The target is spore protein YabP, from Bacillota.

Target sequence: MSENKLSLKPQNITLQDRERLNITGVNNVDSYNDTTIILSTIKGGLNIKGENLNISKLNLDDGSLKISGTINSLTYISKEGAPKNLLERLFK

Starting minibinder: MSKELREFRRWLFREQRETNREILNELDKENPDYEYIRKIMEDKTPYLERLLDDFMKEAERKGFDPKSVNKIEIRIQIWIQKLKIGLRLVAMLL

Structure prediction before any mutation:
């Protein structure tokens, strides 16, 4: 009934040579520049920091994302709040 | 990047900022009209989907730089997805 609230697939993150990052289970790219990419994923928010970051491929239908550049950190973050607050954050 | 492509990108960012501002201004009201907000997002989504398709066809026809085209394609895809998520969130407020 509420299929959109539950993940049915595992999330995978593959980082090769600290410079090629593949991520599944991506729902949205909240913020994107050459030093920071913030994602909403089926396992929560994900803050990616690095240098010369670029999204080389994005398929939001299957939730896959390919990032190139130098990866300094990947940090899971909580994305909580009432619908109005989440809506405000989405367009800020 | 060509002048034409830079002007399209500038126009695209302006359109996004203006749409976002309209939504945020309504949300900031004491009693937001969530149906009005829903309408904005609902109308904009198919428009952007067609815009992306048209942009990709025009970019191929004109042979624009692939890296520049990819960056714009990604930006439009992200905006469309934000609108789709917004539609689900606003439905919870109606």

All structures here are computed, and every effect on binding is a prediction based on the modelled interface, not a measurement.

K82D+I85V: keep or toss? In the binder's third helix, K82 hydrogen-bonds to the target's D30 backbone, I85 rests on target N28, and both touch target L90.

Result: Keep; predicted binding improves, and this candidate becomes the template for further substitutions. D82 hydrogen-bonds to target N28, V85 retains isoleucine's partners, and binder Q81 gains a bond to the target's V29 backbone. Either substitution could be responsible.

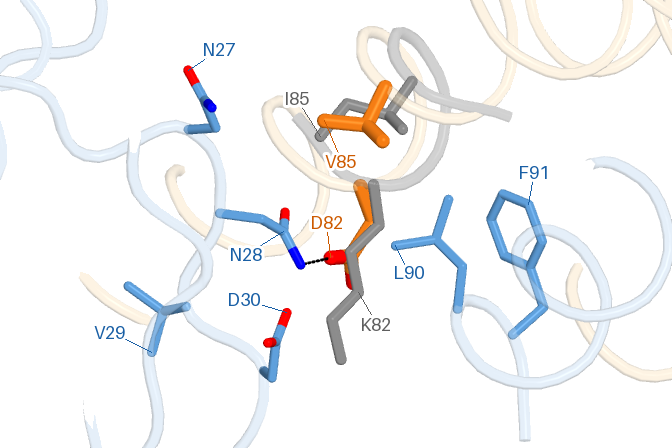
K82D+I85V near target N28, D30 and L90, with old side chains gray, new ones orange and target residues blue. Throughout, dashed lines are the polar contacts of just the one model drawn; a bond that most other predictions lack is treated as absent in the text.

Is L27V worth making? L27, in the binder's first helix, lies against target L87 and E88, and its backbone hydrogen-bonds to target K84.

Result: Not for binding; no change is expected, so the template stays. Valine touches the same residues without the hydrogen bond, suggesting that a smaller hydrophobic side chain suffices.

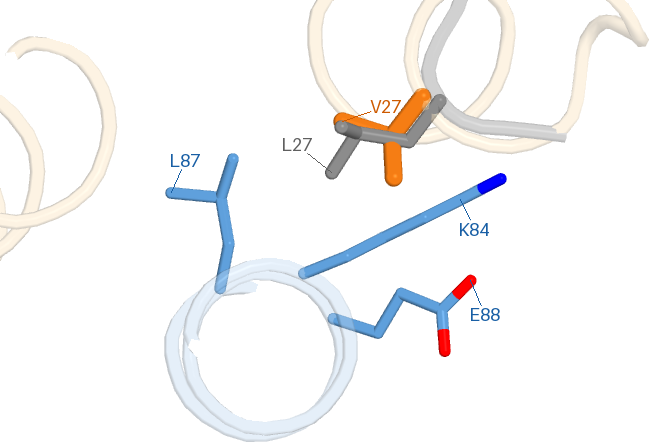
L27V with target K84, L87 and E88.

Does I23Y+M41H tighten or loosen the complex? From the binder's first and second helices, I23 and M41 both meet target F91.

Result: It loosens the modelled complex greatly. Both replacements still reach F91, but binder Q77 and I80 lose target L60. Polar rings may be poor companions for this greasy phenylalanine.

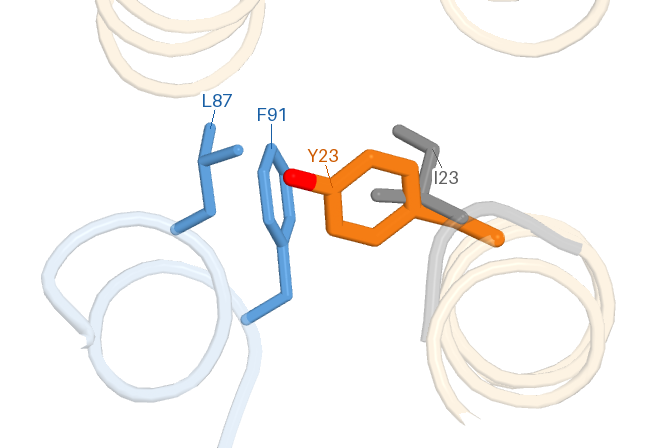
I23Y beside target L87 and F91.

Does I80M affect binding? The binder's I80, in helix three, leans on L60 in a target loop.

Result: It doesn't appear to in the model, and I80 stays. Methionine makes the same hydrophobic contact.

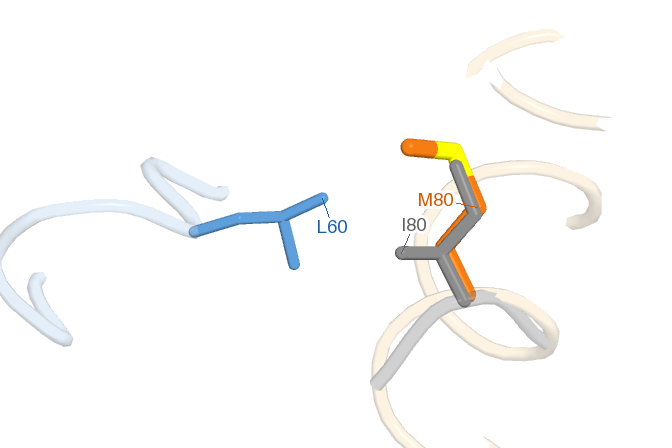
I80M beside target L60.

Is I78V beneficial, detrimental or neutral? Binder I78, also in helix three, sits against V29 on a target strand.

Result: Strongly detrimental, by prediction. Valine has no stable partner, and binder I74, Q77 and I80 lose contacts too. Isoleucine's extra carbon probably provides the reach that seats this helix.

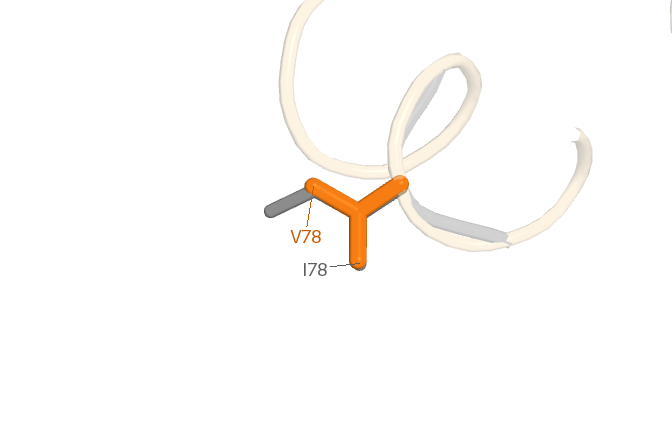
I78V, with the old binder overlaid on the new pose and no target residue near enough to draw.

Q81F: keep or toss? Binder Q81 hydrogen-bonds to the target backbone at N27 and V29, and nestles against N28 and L60.

Result: Toss; predicted binding worsens sharply. The model cannot place the binder reliably, perhaps because a rigid ring does not fit where slender glutamine did.

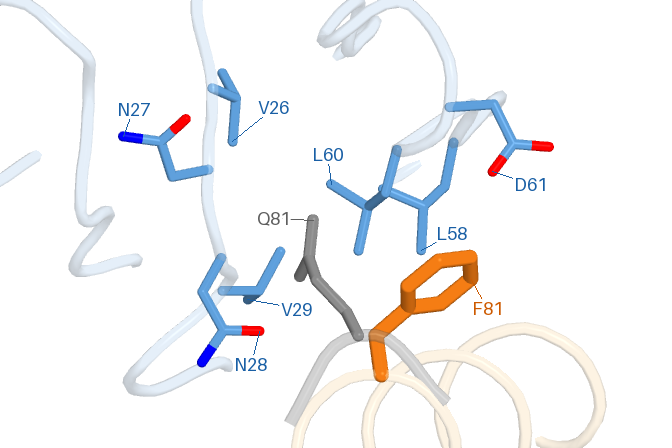
Q81F among target V26 to V29, L58 and L60.

Is Y34D+Q77R worth a try? Y34, in the binder's second helix, grazes target K84. Q77 lies across target L58 and L60, hydrogen-bonding to the L58 backbone.

Result: Probably not; binding is predicted to fall. D34 makes no lasting contact, and R77 only brushes L58. A charge may sit badly between leucines, though Y34D could share the blame.

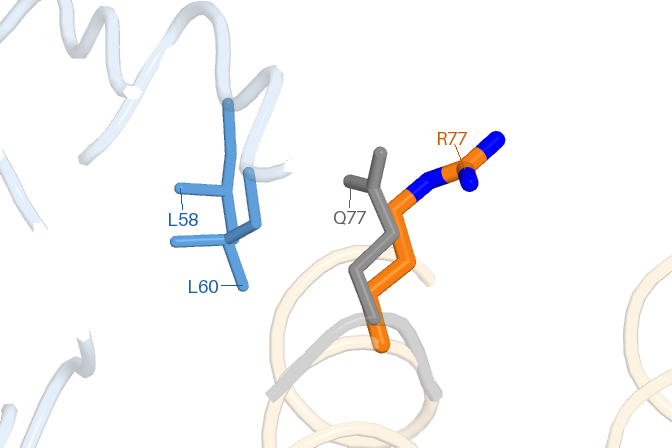
Q77R with target L58 and L60.

Does N70P+I74K tighten or loosen the complex? Early in helix three, binder N70 hydrogen-bonds to the target's I55 backbone, while I74 contacts target Y32, I55 and K57.

Result: It loosens the predicted complex substantially. The binder shifts, P70 loses touch with the target, and K74 forms a salt bridge with target E51. That pairing apparently cannot replace the lost packing and hydrogen bonds.

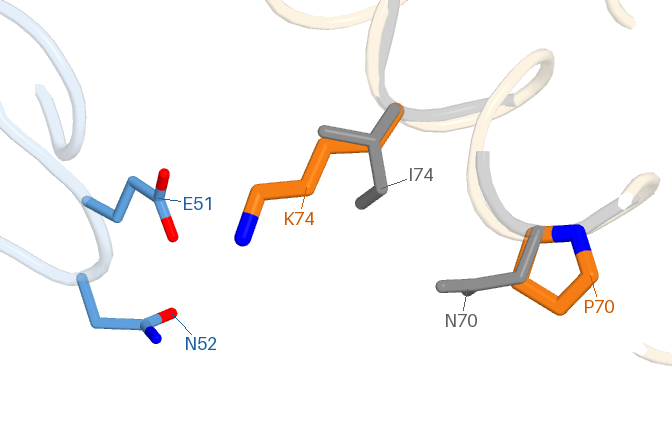
N70P+I74K near target E51 and N52, with the old binder overlaid on the new pose.

Does P32M change how the binder binds? P32, in a binder loop, only skims target K84.

Result: No effect is predicted, so proline stays. Methionine settles against K84, but this peripheral contact seems to add little.

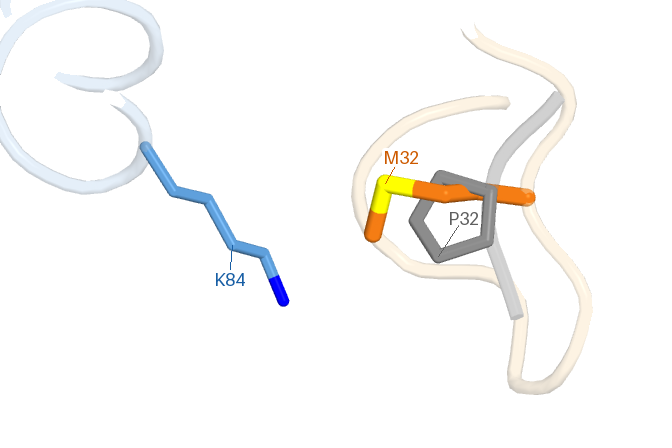
P32M beside target K84.

Which label fits N20E+Q77Y: beneficial, detrimental or neutral? N20, in the binder's first helix, touches target F91 and hydrogen-bonds to its backbone. Q77 spans target L58 and L60.

Result: Very detrimental in the model, with no trustworthy arrangement of the chains. Glutamate lacks asparagine's hydrogen-bond donor and tyrosine may crowd the leucines, but their effects cannot be separated.

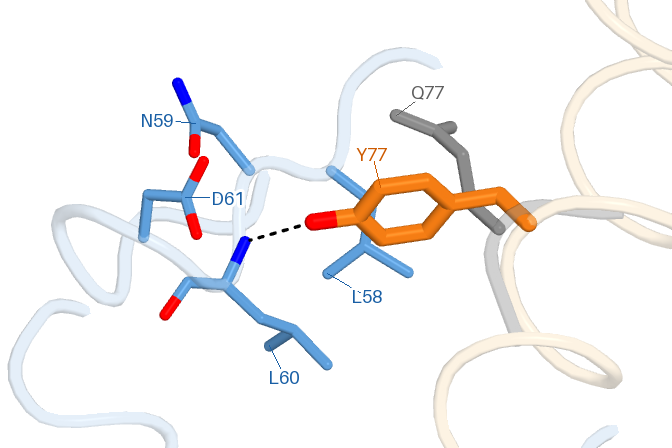
Q77Y alongside target L58 to D61.

D82K+L94Q: keep or toss? Binder D82 hydrogen-bonds to target N28 and touches L90. The binder's terminal L94 has no regular partner.

Result: Keep; computed binding improves, giving a new template. The restored lysine touches L90 without the N28 bond, and Q94 stays free. The contacts don't explain the gain, but aspartate is evidently not required.

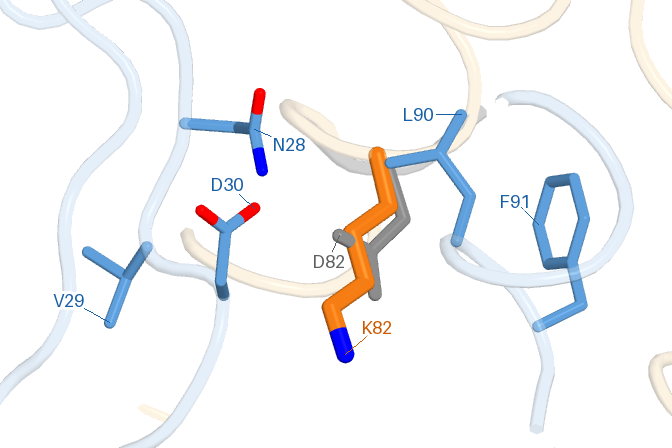
D82K near target N28, D30 and L90.

Is Y47F worth making? Y47, in the binder's second helix, makes no sustained contact with the target.

Result: Not for binding; no change is expected, and tyrosine stays. Phenylalanine is equally uninvolved.

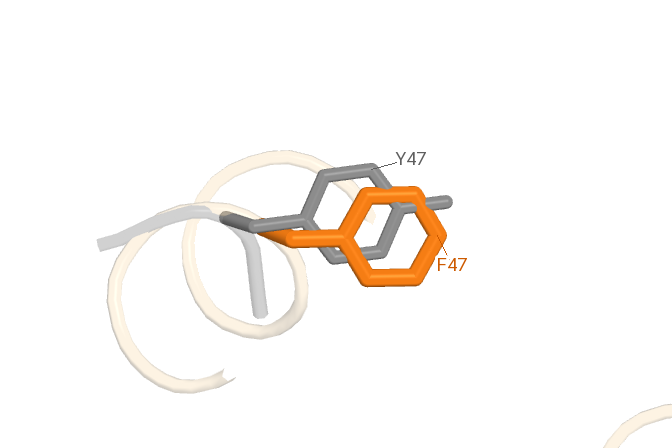
Y47F, with no target residue near enough to draw.

Does Q77L tighten or loosen the complex? Binder Q77 still covers target L58 and L60 and bonds to the L58 backbone.

Result: It tightens the modelled complex and joins the template. Leucine gives up the hydrogen bond but keeps both neighbors. Matching hydrophobic surfaces probably outweighs that loss.

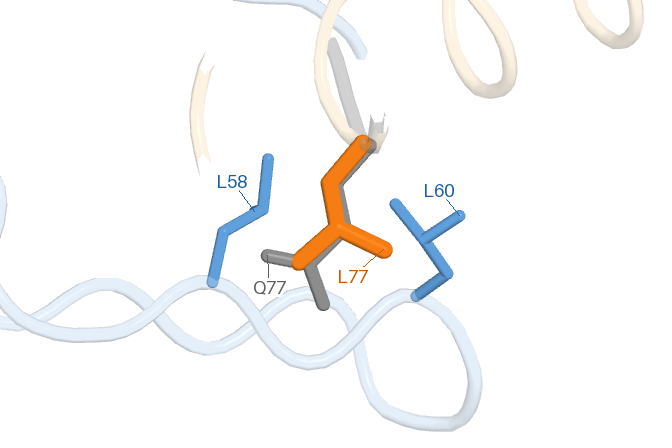
Q77L with target L58 and L60.

Does I78K+K82W affect binding? Binder I78 rests on target V29, while K82 touches target L90 and now hydrogen-bonds to its backbone.

Result: It seems to: predicted binding weakens drastically, and the binder's placement becomes uncertain. Burying a charge against V29 is a likely cause, given how sensitive position 78 is, though bulky tryptophan may contribute.

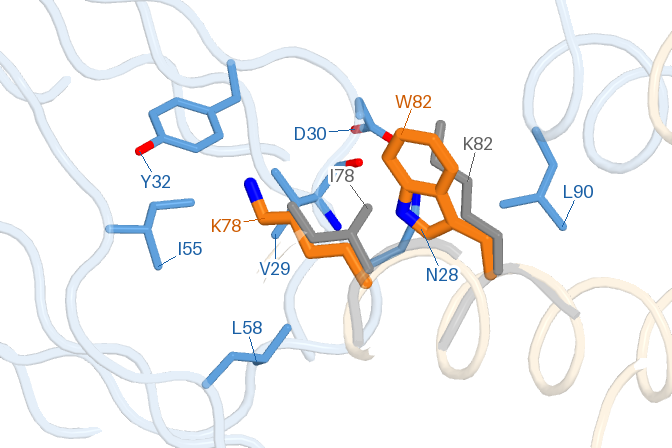
I78K+K82W overlaid on the earlier design's pose, near target V29, D30 and L90.

Is M41L+N70H beneficial, detrimental or neutral? Binder M41 touches target F91, and N70 now hydrogen-bonds to the target's S56 backbone.

Result: Neutral, by prediction, so neither is adopted. L41 keeps F91, and H70 bonds to the backbone of both I55 and S56. Binder K71 loses its bond to target N54, possibly offsetting any benefit.

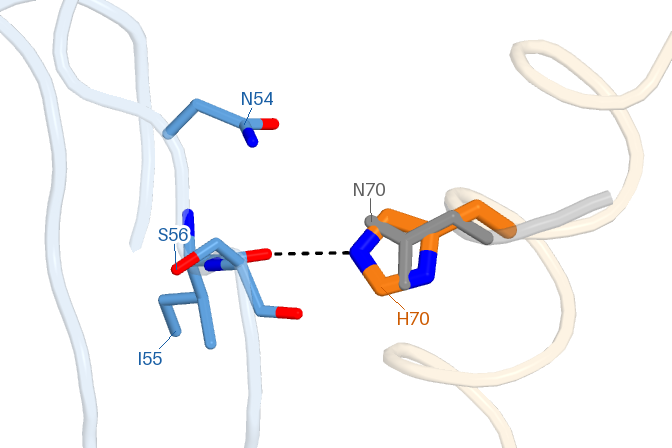
N70H beside target N54, I55 and S56.

E18K+Q81M: keep or toss? E18, in the binder's first helix, has no steady partner. Q81 now bonds to the target's V26 and N27 backbone and contacts N28, L58 and L60.

Result: Either; predicted binding is unaffected, and the template stands. K18 remains unengaged, while M81 fills the same niche without hydrogen bonds. A slim, flexible shape may matter more here than polarity.

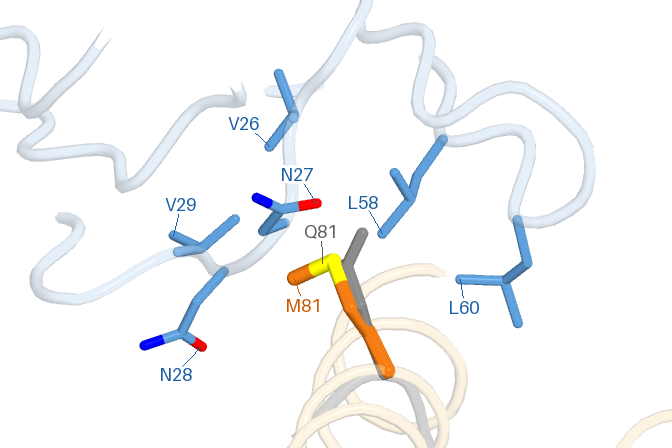
Q81M among target V26 to V29, L58 and L60.

Is L27Y+I74W worth a try? Binder L27 rests on target L87 and E88, and I74 on target I55 and K57.

Result: Probably not; binding is predicted to fall steeply, with no convincing docked position. One or both aromatic rings may be too large for sites that suit aliphatic side chains.

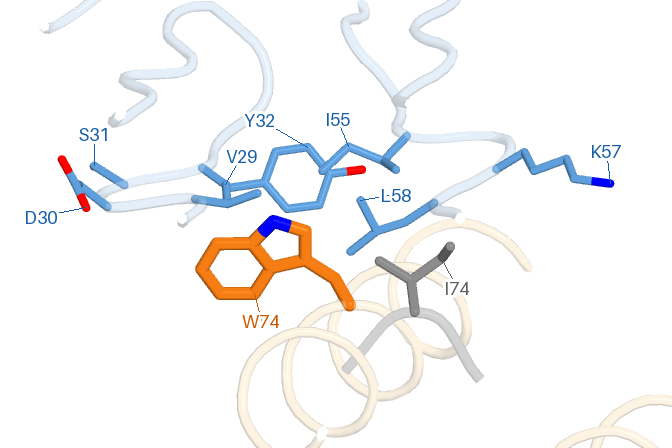
I74W near target Y32, I55, K57 and L58.

Does Q81H+R88K tighten or loosen the complex? Binder Q81 reaches the target's V26 and N27 backbone, while R88, further along helix three, has no stable partner.

Result: It loosens the computed complex considerably. H81 keeps the N27 bond but loses V26 and L58, and binder L77 also leaves L58. With K88 unengaged, the ring at 81 is the likelier cause, echoing Q81F.

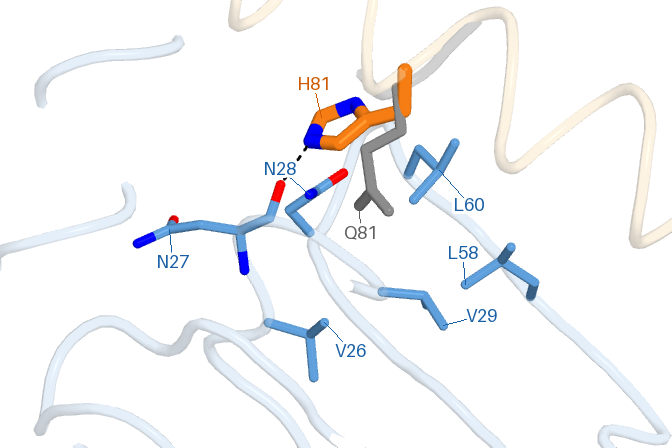
Q81H among target V26 to V29, L58 and L60.

Does L77F+R88Q affect binding? Binder L77 lies on target L58 and L60, and R88 is free of lasting contacts.

Result: It seems to: predicted binding weakens. F77 spreads onto target N59 and G63, and Q88 reaches target L8 and K9. However, the binder shifts, its N70 and K71 lose their hydrogen bonds, and its D28 nears the like-charged target E88. The new contacts may come at the expense of the overall fit.

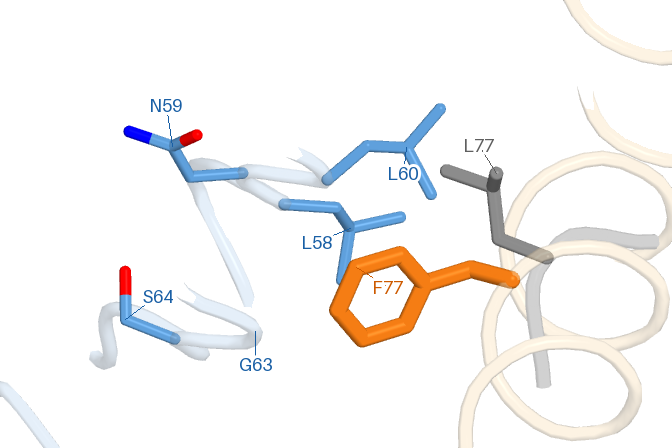
L77F with target L58, N59, L60 and G63.

The best design carries Q77L+I85V+L94Q, with the original lysine back at 82. Its interface is modelled confidently, and it is predicted to bind far better than the start.

Final sequence: MSKELREFRRWLFREQRETNREILNELDKENPDYEYIRKIMEDKTPYLERLLDDFMKEAERKGFDPKSVNKIEIRILIWIQKLKVGLRLVAMLQ

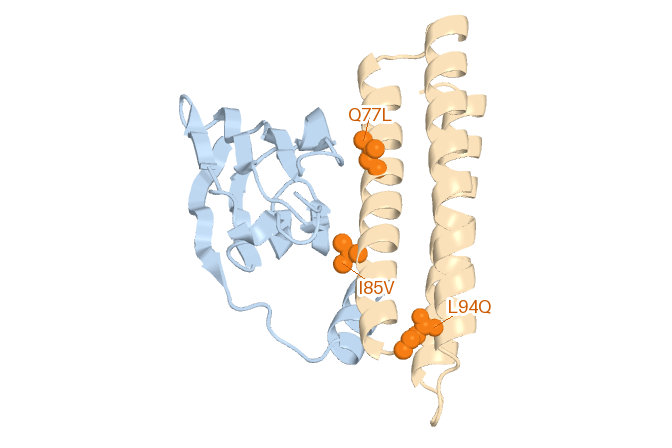
The final complex, with the target pale blue, the binder pale orange and side chains that differ from the start as orange spheres.

Against YabP, the predictions favor hydrophobic side chains of moderate size over two patches. Along the target's strands and L60 loop, the binder does best with isoleucine at 78 against V29, isoleucine at 74 against I55, and leucine at 77 against L58 and L60. Position 80 accepts isoleucine or methionine, and 81 suits flexible glutamine or methionine. At the edge, asparagine or histidine at 70 can hydrogen-bond to the target backbone.

The second patch is the target's helix from P83 to F91. Binder N20, I23, L24, M41 and L83 surround F91, while L27, V85, L89, V90, M92 and L93 cover the rest, although several of these were never varied. Valine is tolerated at 27 and leucine at 41.

The predictions argue against shortening I78 or putting a ring at 81. Candidates with aromatic or charged residues at 74 or 77, or rings at 23, 27, 41 or 82, also fare poorly, though each carried another substitution. Extra contacts are not enough by themselves: the model favors those that leave the binder's third helix seated where it is.